# Substitutions in a minibinder against FabR

The target was the bacterial HTH-type transcriptional repressor FabR.

Target sequence: MRAAAEILDEGGSEDAVTLRAVARRIGIAAPSIYRHFTDRDQILLAVVREAFAELKGRIEAELAEMDEPDARLRSVCTTYLDFALERPKRYRILFGGVWNAARAAENPEMTPAAEQIGQDVFALLAQAVQDCADAGLSRSTSAFSDATALWAGLHGLAELRPAAPMFPWPDGVLAVLVDRLALLD

Starting minibinder: SSFSPEIIERAFALAEAFKEEIDSSGDSDDELEEALDLFIRLVKEIAKDAGADNSEGVTEVLVELTLYILD

The predicted pose of the binder on its target:
């Protein structure tokens, strides 16, 4: 309590520097961190659920306007990358590996909920691949395997394009990924 | 068990400061995690000092403000 009050009263010269200084002071008072750990994980899990719900809702809204399986698949992929661009911090929370894996391991009863949260969004991608295969537009024989590969490629674009802005990214790179990884003709 | 309007306004001011810091710094995943952890702890300390219960109302406000930081 006193340490938190002192940090708030002292306020640094710059917000970035001030926040890092506060983080260090809180770290020195580590014993209180253990008492609140499960509450923090519940908050962050709820945040993850809301961010996935946003992504799912964006995809479903796009799909409501479309009938053709290949157009639907491309729309799922475009919407995924638009979410990563428009919500970069939320994207990092959903698909950054460090804190979710560590937090699930520290609270085993949260592990099944954490695994379930992303499955609905992945199911939309996998179903879009399957629908292309059912329509004879894709050579996919396993929508799960091919959607997994496509998701890895989409994640690679989501991470690499912001990190390498000077690279001459082709305008059609997403279409190449989708065509090849979902085995579109 | 609910936040007063004044406490919500303070918690929102903190959320704005954290959002601006995170937006301007290009933080790593570890730095983002630390910032969110610190934000959550500071809001809980503010609620505790004001006599608010550690309730679902506090959790709901924290979830919404964390989503705001992540806009």
């Amino acid at each position: 309590m006193r340490a938190a009050a002192e940090i708030l009263d002292e306020g640094g010269s710059e917000d970035a520097v001030t926040l890092r200084a506060v983080a260090r002071r809180i770290g020195i008072a580590a014993p209180s961190i253990y008492r609140h750990f499960t509450d923090r994980d519940q908050i962050l899990l709820a945040v993850v659920r809301e961010a996935f719900a946003e992504l799912k809702g964006r995809i479903e809204a796009e799909l409501a306007e479309m009938d053709e399986p290949d157009a639907r698949l491309r729309s799922v992929c475009t919407t995924y990358l638009d979410f990563a661009l428009e919500r970069p911090k939320r994207y990092r929370i959903l698909f950054g590996g460090v804190w979710n894996a560590a937090r699930a391991a520290e609270n085993p009863e949260m592990t099944p909920a954490a695994e379930q949260i992303g499955q609905d969004v992945f199911a939309l991608l996998a179903q879009a691949v399957q629908d292309c295969a059912d329509a004879g537009l894709s050579r996919s024989t396993s929508a799960f395997s091919d959607a997994t590969a496509l998701w890895a490629g989409l994640h690679g674009l989501a991470e690499l394009r912001p990190a390498a802005p000077m690279f001459p990214w082709p305008d059609g790179v997403l279409a190449v990924l989708v065509d090849r990884l979902a085995l579109l003709d | 068990s609910s936040f007063s309007p004044e406490i919500i306004e303070r918690a929102f001011a903190l959320a704005e400061a954290f959002k601006e810091e995170i937006d301007s710094s290009g933080d790593s995943d570890d730095e983002l995690e630390e910032a969110l952890d610190l934000f959550i702890r500071l809001v809980k300390e503010i609620a505790k000092d004001a006599g608010a219960d550690n309730s679902e109302g506090v959790t709901e406000v924290l979830v919404e403000l964390t989503l705001y930081i992540l806009d």

All structures and outcomes were computed, not measured, with each effect inferred by comparing predicted interfaces.

## E33->K, E45->N, V63->I

Binder E33 formed salt bridges with target R40 and R103, E45 grazed target M1, and V63 lay against target I43 and A46. According to the structural model, this mutant bound more weakly than the starting sequence. K33 put a positive charge beside both arginines, a likely penalty, although I63 also lost target I43.

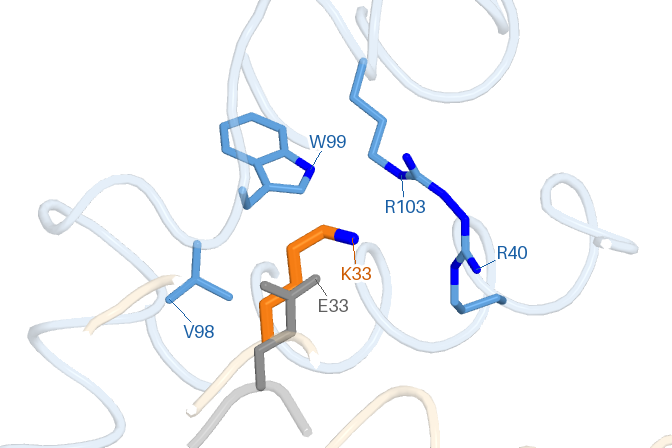
E33->K near target R40, V98, W99 and R103, with the old side chain gray, the new one orange and target residues blue. These views use one predicted model apiece and draw its polar contacts as dashes; the text counts only contacts that most of the models share.

## E21->P, L70->F

Binder E21 contacted target L19, and L70 rested on target K89 and I93. The pair was likely detrimental to binding. F70 kept the same partners, but P21 barely reached the target and the pose shifted. Proline may have disturbed helix 1.

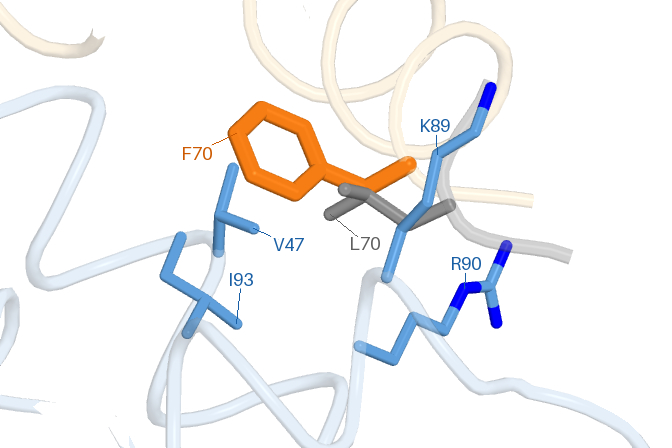
L70->F near target V47, K89, R90 and I93.

## D30->E, K44->F

Binder D30 had no steady contact, while K44 formed a salt bridge with target D39. With both substitutions, predicted binding improved, and the mutant became the parent sequence. In a shifted pose, E30 reached target V98 and F44 covered target H36, D39 and I43. The added packing plausibly outweighed the lost bridge.

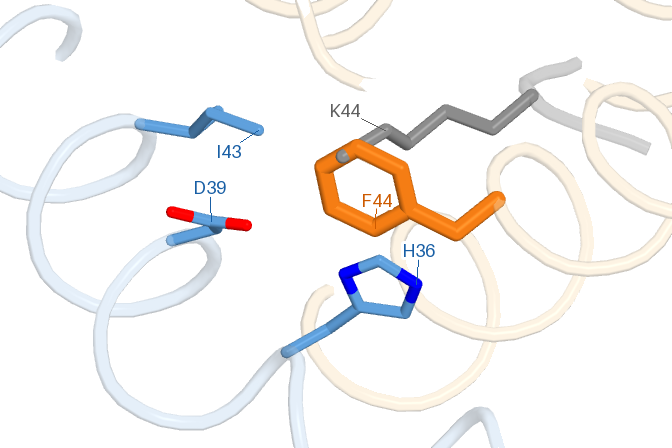
K44->F beside target H36, D39 and I43.

## L14->Q, D37->W, L67->F

Binder L14 touched target L8, D37 paired with target R40, and L67 lay against target E50 and R90, hydrogen-bonding to R90 through the backbone. The modelled complex was much looser than the parent's. Both aromatics found extra neighbours, but the salt bridge and hydrogen bond disappeared and Q14 made little contact. Bulk apparently could not replace those interactions.

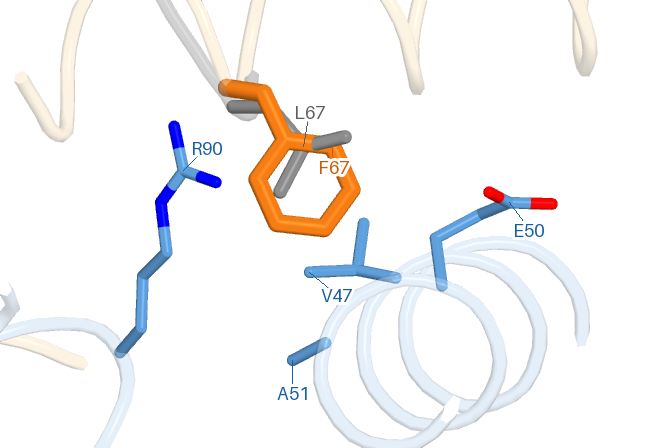
L67->F near target V47, E50, A51 and R90, with the old binder laid onto the new pose.

## R41->D, S55->K, T59->S, D71->S

Binder S55 had no steady partner, and the others made only glancing contacts: R41 with target I33 and F37, T59 with target I43, and D71 with target R87, K89 and R90. The model predicted stronger binding, and all four substitutions were carried forward. D41 formed a salt bridge with target R40, K55 formed one with target D39, and S71 made a backbone hydrogen bond to target K89. Charge matching probably helped, though the pose also shifted, bringing binder L14 onto target A23, I26 and I28.

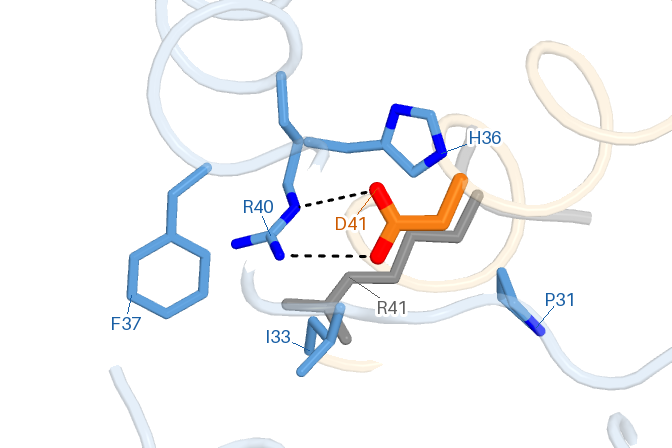
R41->D near target P31, I33, H36, F37 and R40.

## E21->L, L67->W

Binder E21 lay on target T18 and L19, near the like-charged D15, and L67 still met target E50 and R90. Relative to the parent sequence, these substitutions likely harmed binding. W67 added target V47 and A51, but L21 lost contact and binder L14 left its patch. The large ring may have displaced the binder.

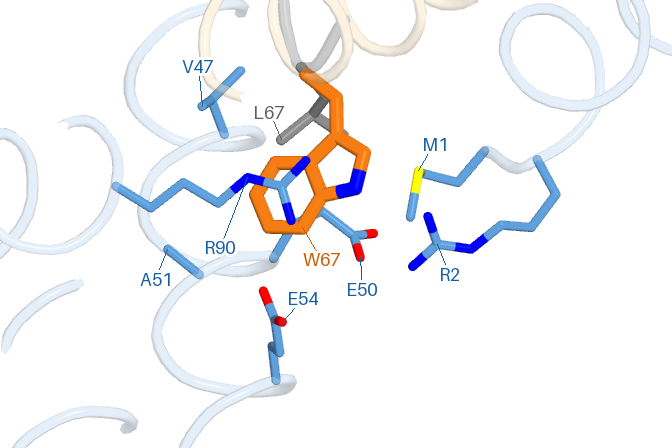
L67->W near target V47, E50, A51 and R90, with the old binder laid onto the new pose.

## I40->L, D41->Q, F44->L, V63->L

Binder I40 touched target R40, I43 and L44, and D41 paired with that arginine. F44 covered target H36, D39 and I43, the last shared with binder V63. Introducing all four substitutions greatly weakened predicted binding. L40 kept its partners, but Q41 lost the salt bridge, binder L44 disengaged, and L63 moved to target A46, V47 and E50. Losing both the charge pair and the ring was probably costly.

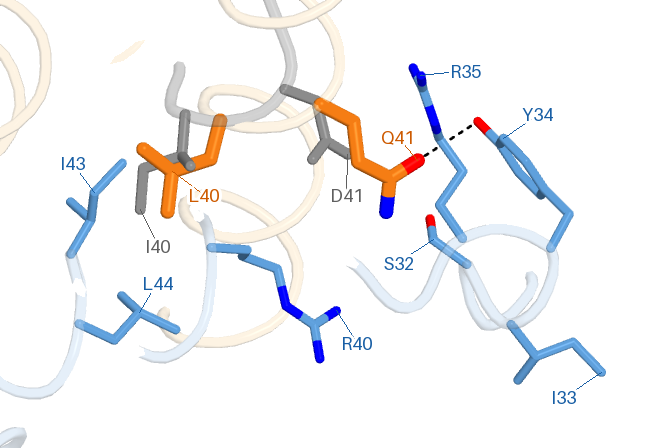
D41->Q and I40->L near target Y34, R40, I43 and L44.

## E31->A, A35->V

Binder E31 sat near the like-charged target D15, and A35 brushed target L19. The mutant's complex was predicted to be looser. A31 removed the repulsion and V35 packed against target L19, so the local contacts did not explain the result. The pose shifted, again dislodging binder L14.

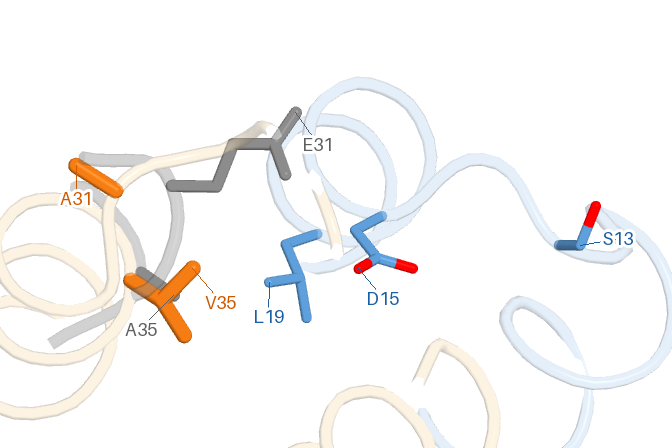
E31->A and A35->V near target S13, D15 and L19.

## R10->E, L32->F

Binder R10 skimmed target G27 and I28, while L32 nestled against target R92 and I93. In the model, the pair sharply decreased binding. F32 retained only target I93, and E10 ended up by the target's N-terminus. The ring may have fitted poorly, and new salt bridges to target R20 evidently did not compensate.

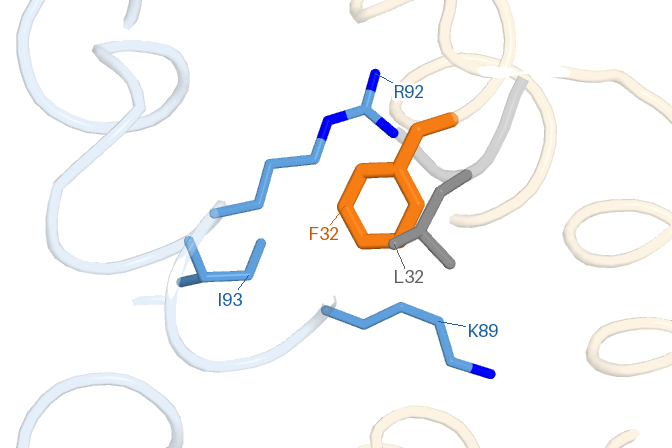
L32->F beside target K89, R92 and I93.

## S25->N, E34->Q

Binder S25 and E34 hydrogen-bonded to target D15 and S13, respectively. These substitutions were likely neutral for binding, and the parent was retained. N25 preserved its bond while Q34 lost contact, suggesting that the bond to target S13 mattered little.

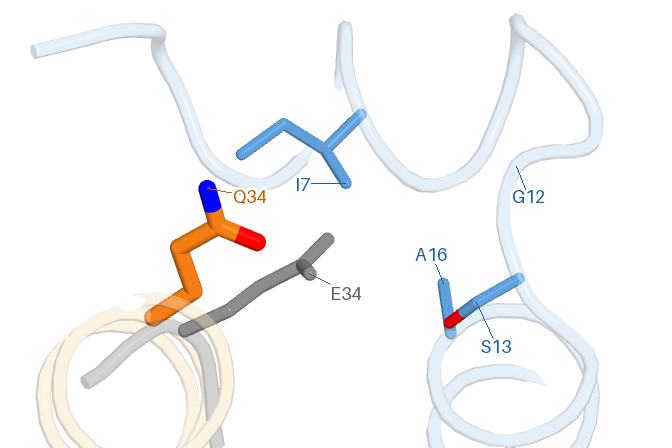
E34->Q near target I7, G12, S13 and A16.

## D27->E, L67->I, Y68->F

Binder D27 lay near target D15 and made a backbone hydrogen bond to target R92. L67 met target E50 and R90, and Y68 grazed that arginine. With these substitutions, computed binding weakened. E27 pressed against the like-charged target D15, I67 traded packing on target R90 for V47, and F68 lost contact. Repulsion or poorer packing around the arginine could have been responsible.

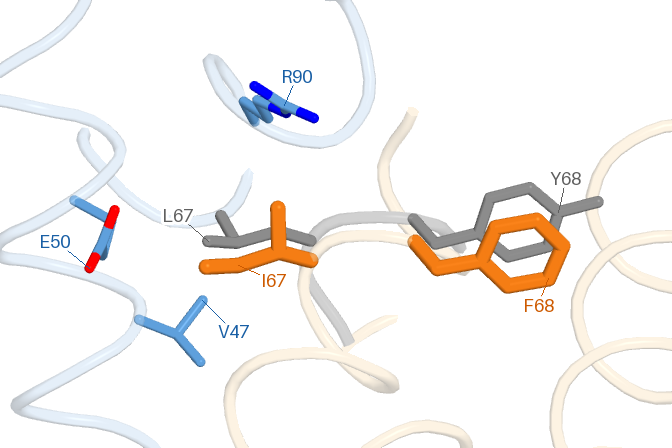
L67->I and Y68->F near target V47, E50 and R90.

## F18->W, D29->E, D37->E, L67->I

Binder F18 rested on target L19, D29 paired with target R92, D37 bridged target R40 and R103, and L67 contacted target E50 and R90. The resulting complex was likely far looser than the parent's. W18 lost contact, E29 exchanged its salt bridge for a position near the like-charged target E159, E37 bridged only target R103, and I67 packed only on target V47. Several losses probably added up.

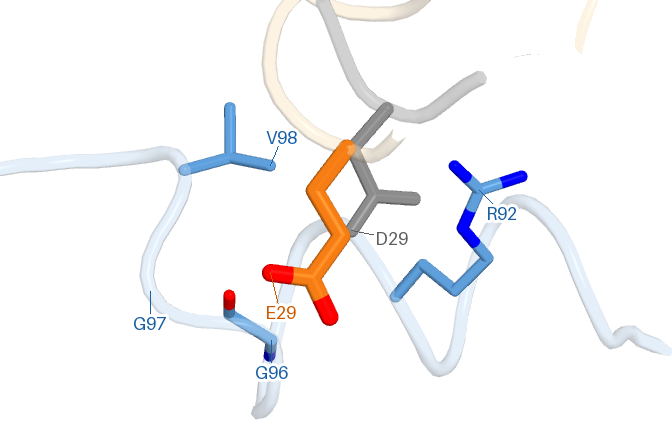
D29->E near target R92, G96, G97 and V98.

## F44->R, L70->A

Binder F44 covered target H36, D39 and I43, and L70 lay against target K89 and I93. The model indicated much weaker binding. It could not place this mutant reliably, so new contacts could not be read. Removing hydrophobic anchors from two helices at once was a plausible cause.

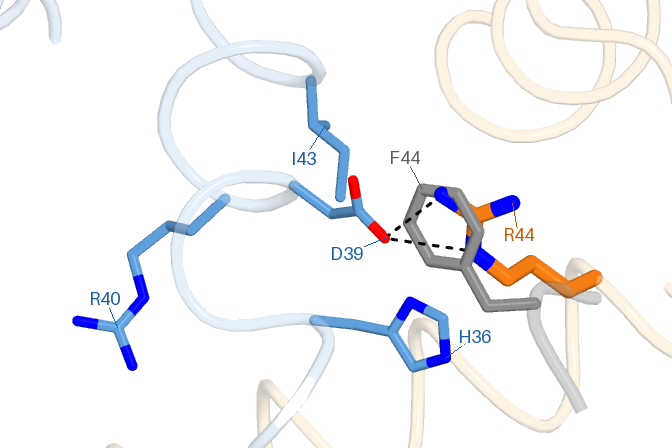
F44->R near target H36, D39, R40 and I43.

## D29->A, E33->M, D37->E

Binder D29 paired with target R92, E33 paired with target R103 and touched V98, and D37 bridged target R40 and R103. This combination was likely beneficial for binding, and it became the parent sequence. M33 reached into target L44, I93, V98, W99 and R103, while A29 sat against target R92 and G96. In the shifted pose, binder E30 and E37 both paired with target R103. Methionine probably filled a hydrophobic pocket while neighbouring acids satisfied the arginine. Binder L14 left its patch here too, so that contact seemed dispensable.

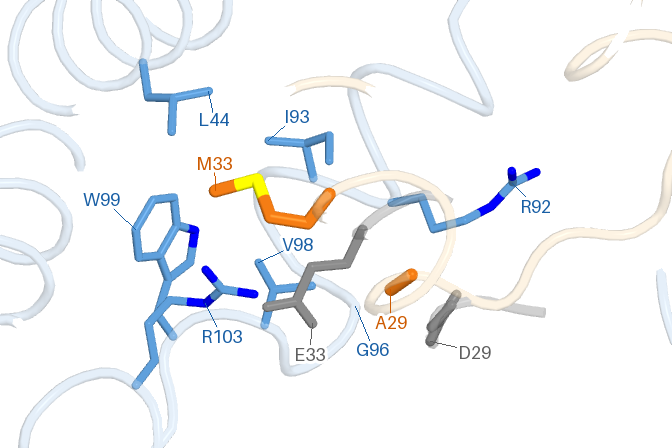
E33->M and D29->A among target L44, R92, I93, G96, V98, W99 and R103.

## F12->E, D27->Y, V63->T

Binder F12 had no steady contact, D27 now paired with target R20, and V63 touched target I43. Predicted binding was essentially unchanged, so the parent stayed. E12 remained unengaged, T63 moved to target A46 and V47, and Y27 lay on target D15 and L19 with a backbone hydrogen bond to target R92. These contacts may have offset the lost salt bridge.

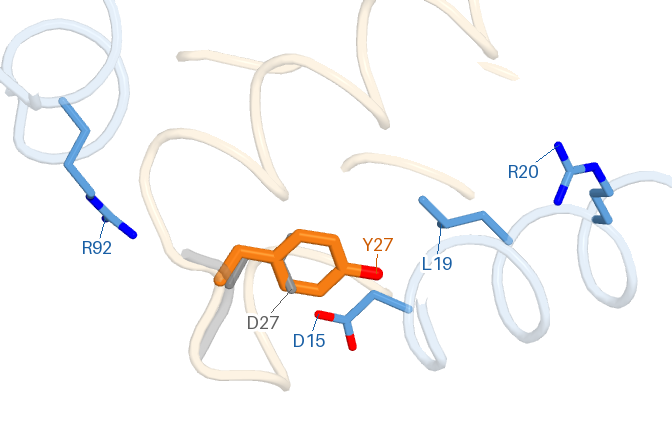
D27->Y near target D15, L19, R20 and R92.

## F3->L, D27->Y, A29->G, E30->Q

Binder F3 had no steady partner, D27 paired with target R20, A29 touched target R92 and G96, and E30 paired with target R103. The modelled complex was about as tight as the parent's and did not replace it. Y27 repeated its previous contacts, G29 packed less, and Q30 kept a hydrogen bond to target R103. Binder L14 regained its patch, perhaps balancing the losses.

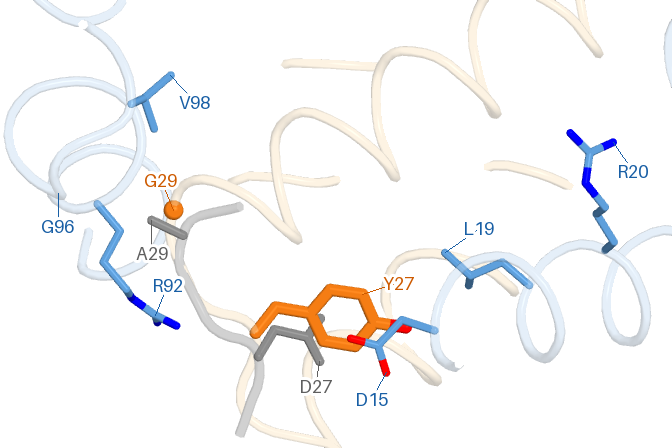
D27->Y and A29->G near target D15, L19, R20, R92, G96 and V98.

## What FabR wants from a binder

The best design carried D29->A, D30->E, E33->M, D37->E, R41->D, K44->F, S55->K, T59->S and D71->S. Its interface was modelled confidently, and it was predicted to bind far better than the start.

Final sequence: SSFSPEIIERAFALAEAFKEEIDSSGDSAEELMEALELFIDLVFEIAKDAGADNKEGVSEVLVELTLYILS

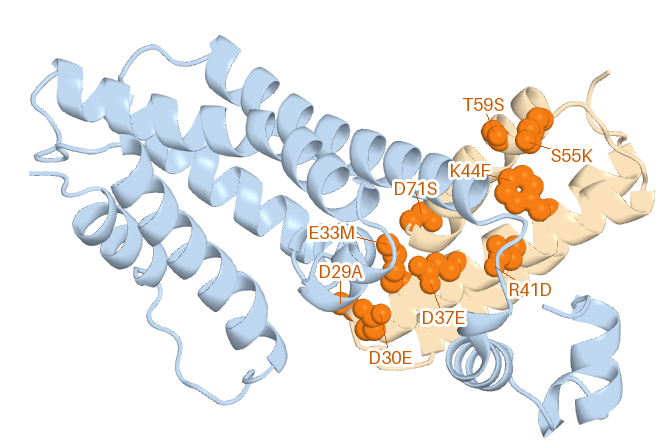
The final complex, with the target pale blue, the binder pale orange and side chains that differ from the start as orange spheres.

Because substitutions came in groups, no single effect was isolated. The predictions favored a hydrophobic core on binder helices 2 and 3: methionine at 33 against target L44, I93, V98 and W99, phenylalanine at 44 over target H36 and I43, and aliphatic side chains at 32, 40, 67 and 70. Around it they favored matched charges, with acids at binder 37 and 41 for target R103 and R40, and lysine at 55 for target D39. Binder positions 27 and 30 tolerated neutral alternatives.

The predictions argued against lysine at binder 33, aromatics at 32 or 67, isoleucine at 67, and giving up F44 and L70 together. Extra bulk often added contacts without improving the modelled complex.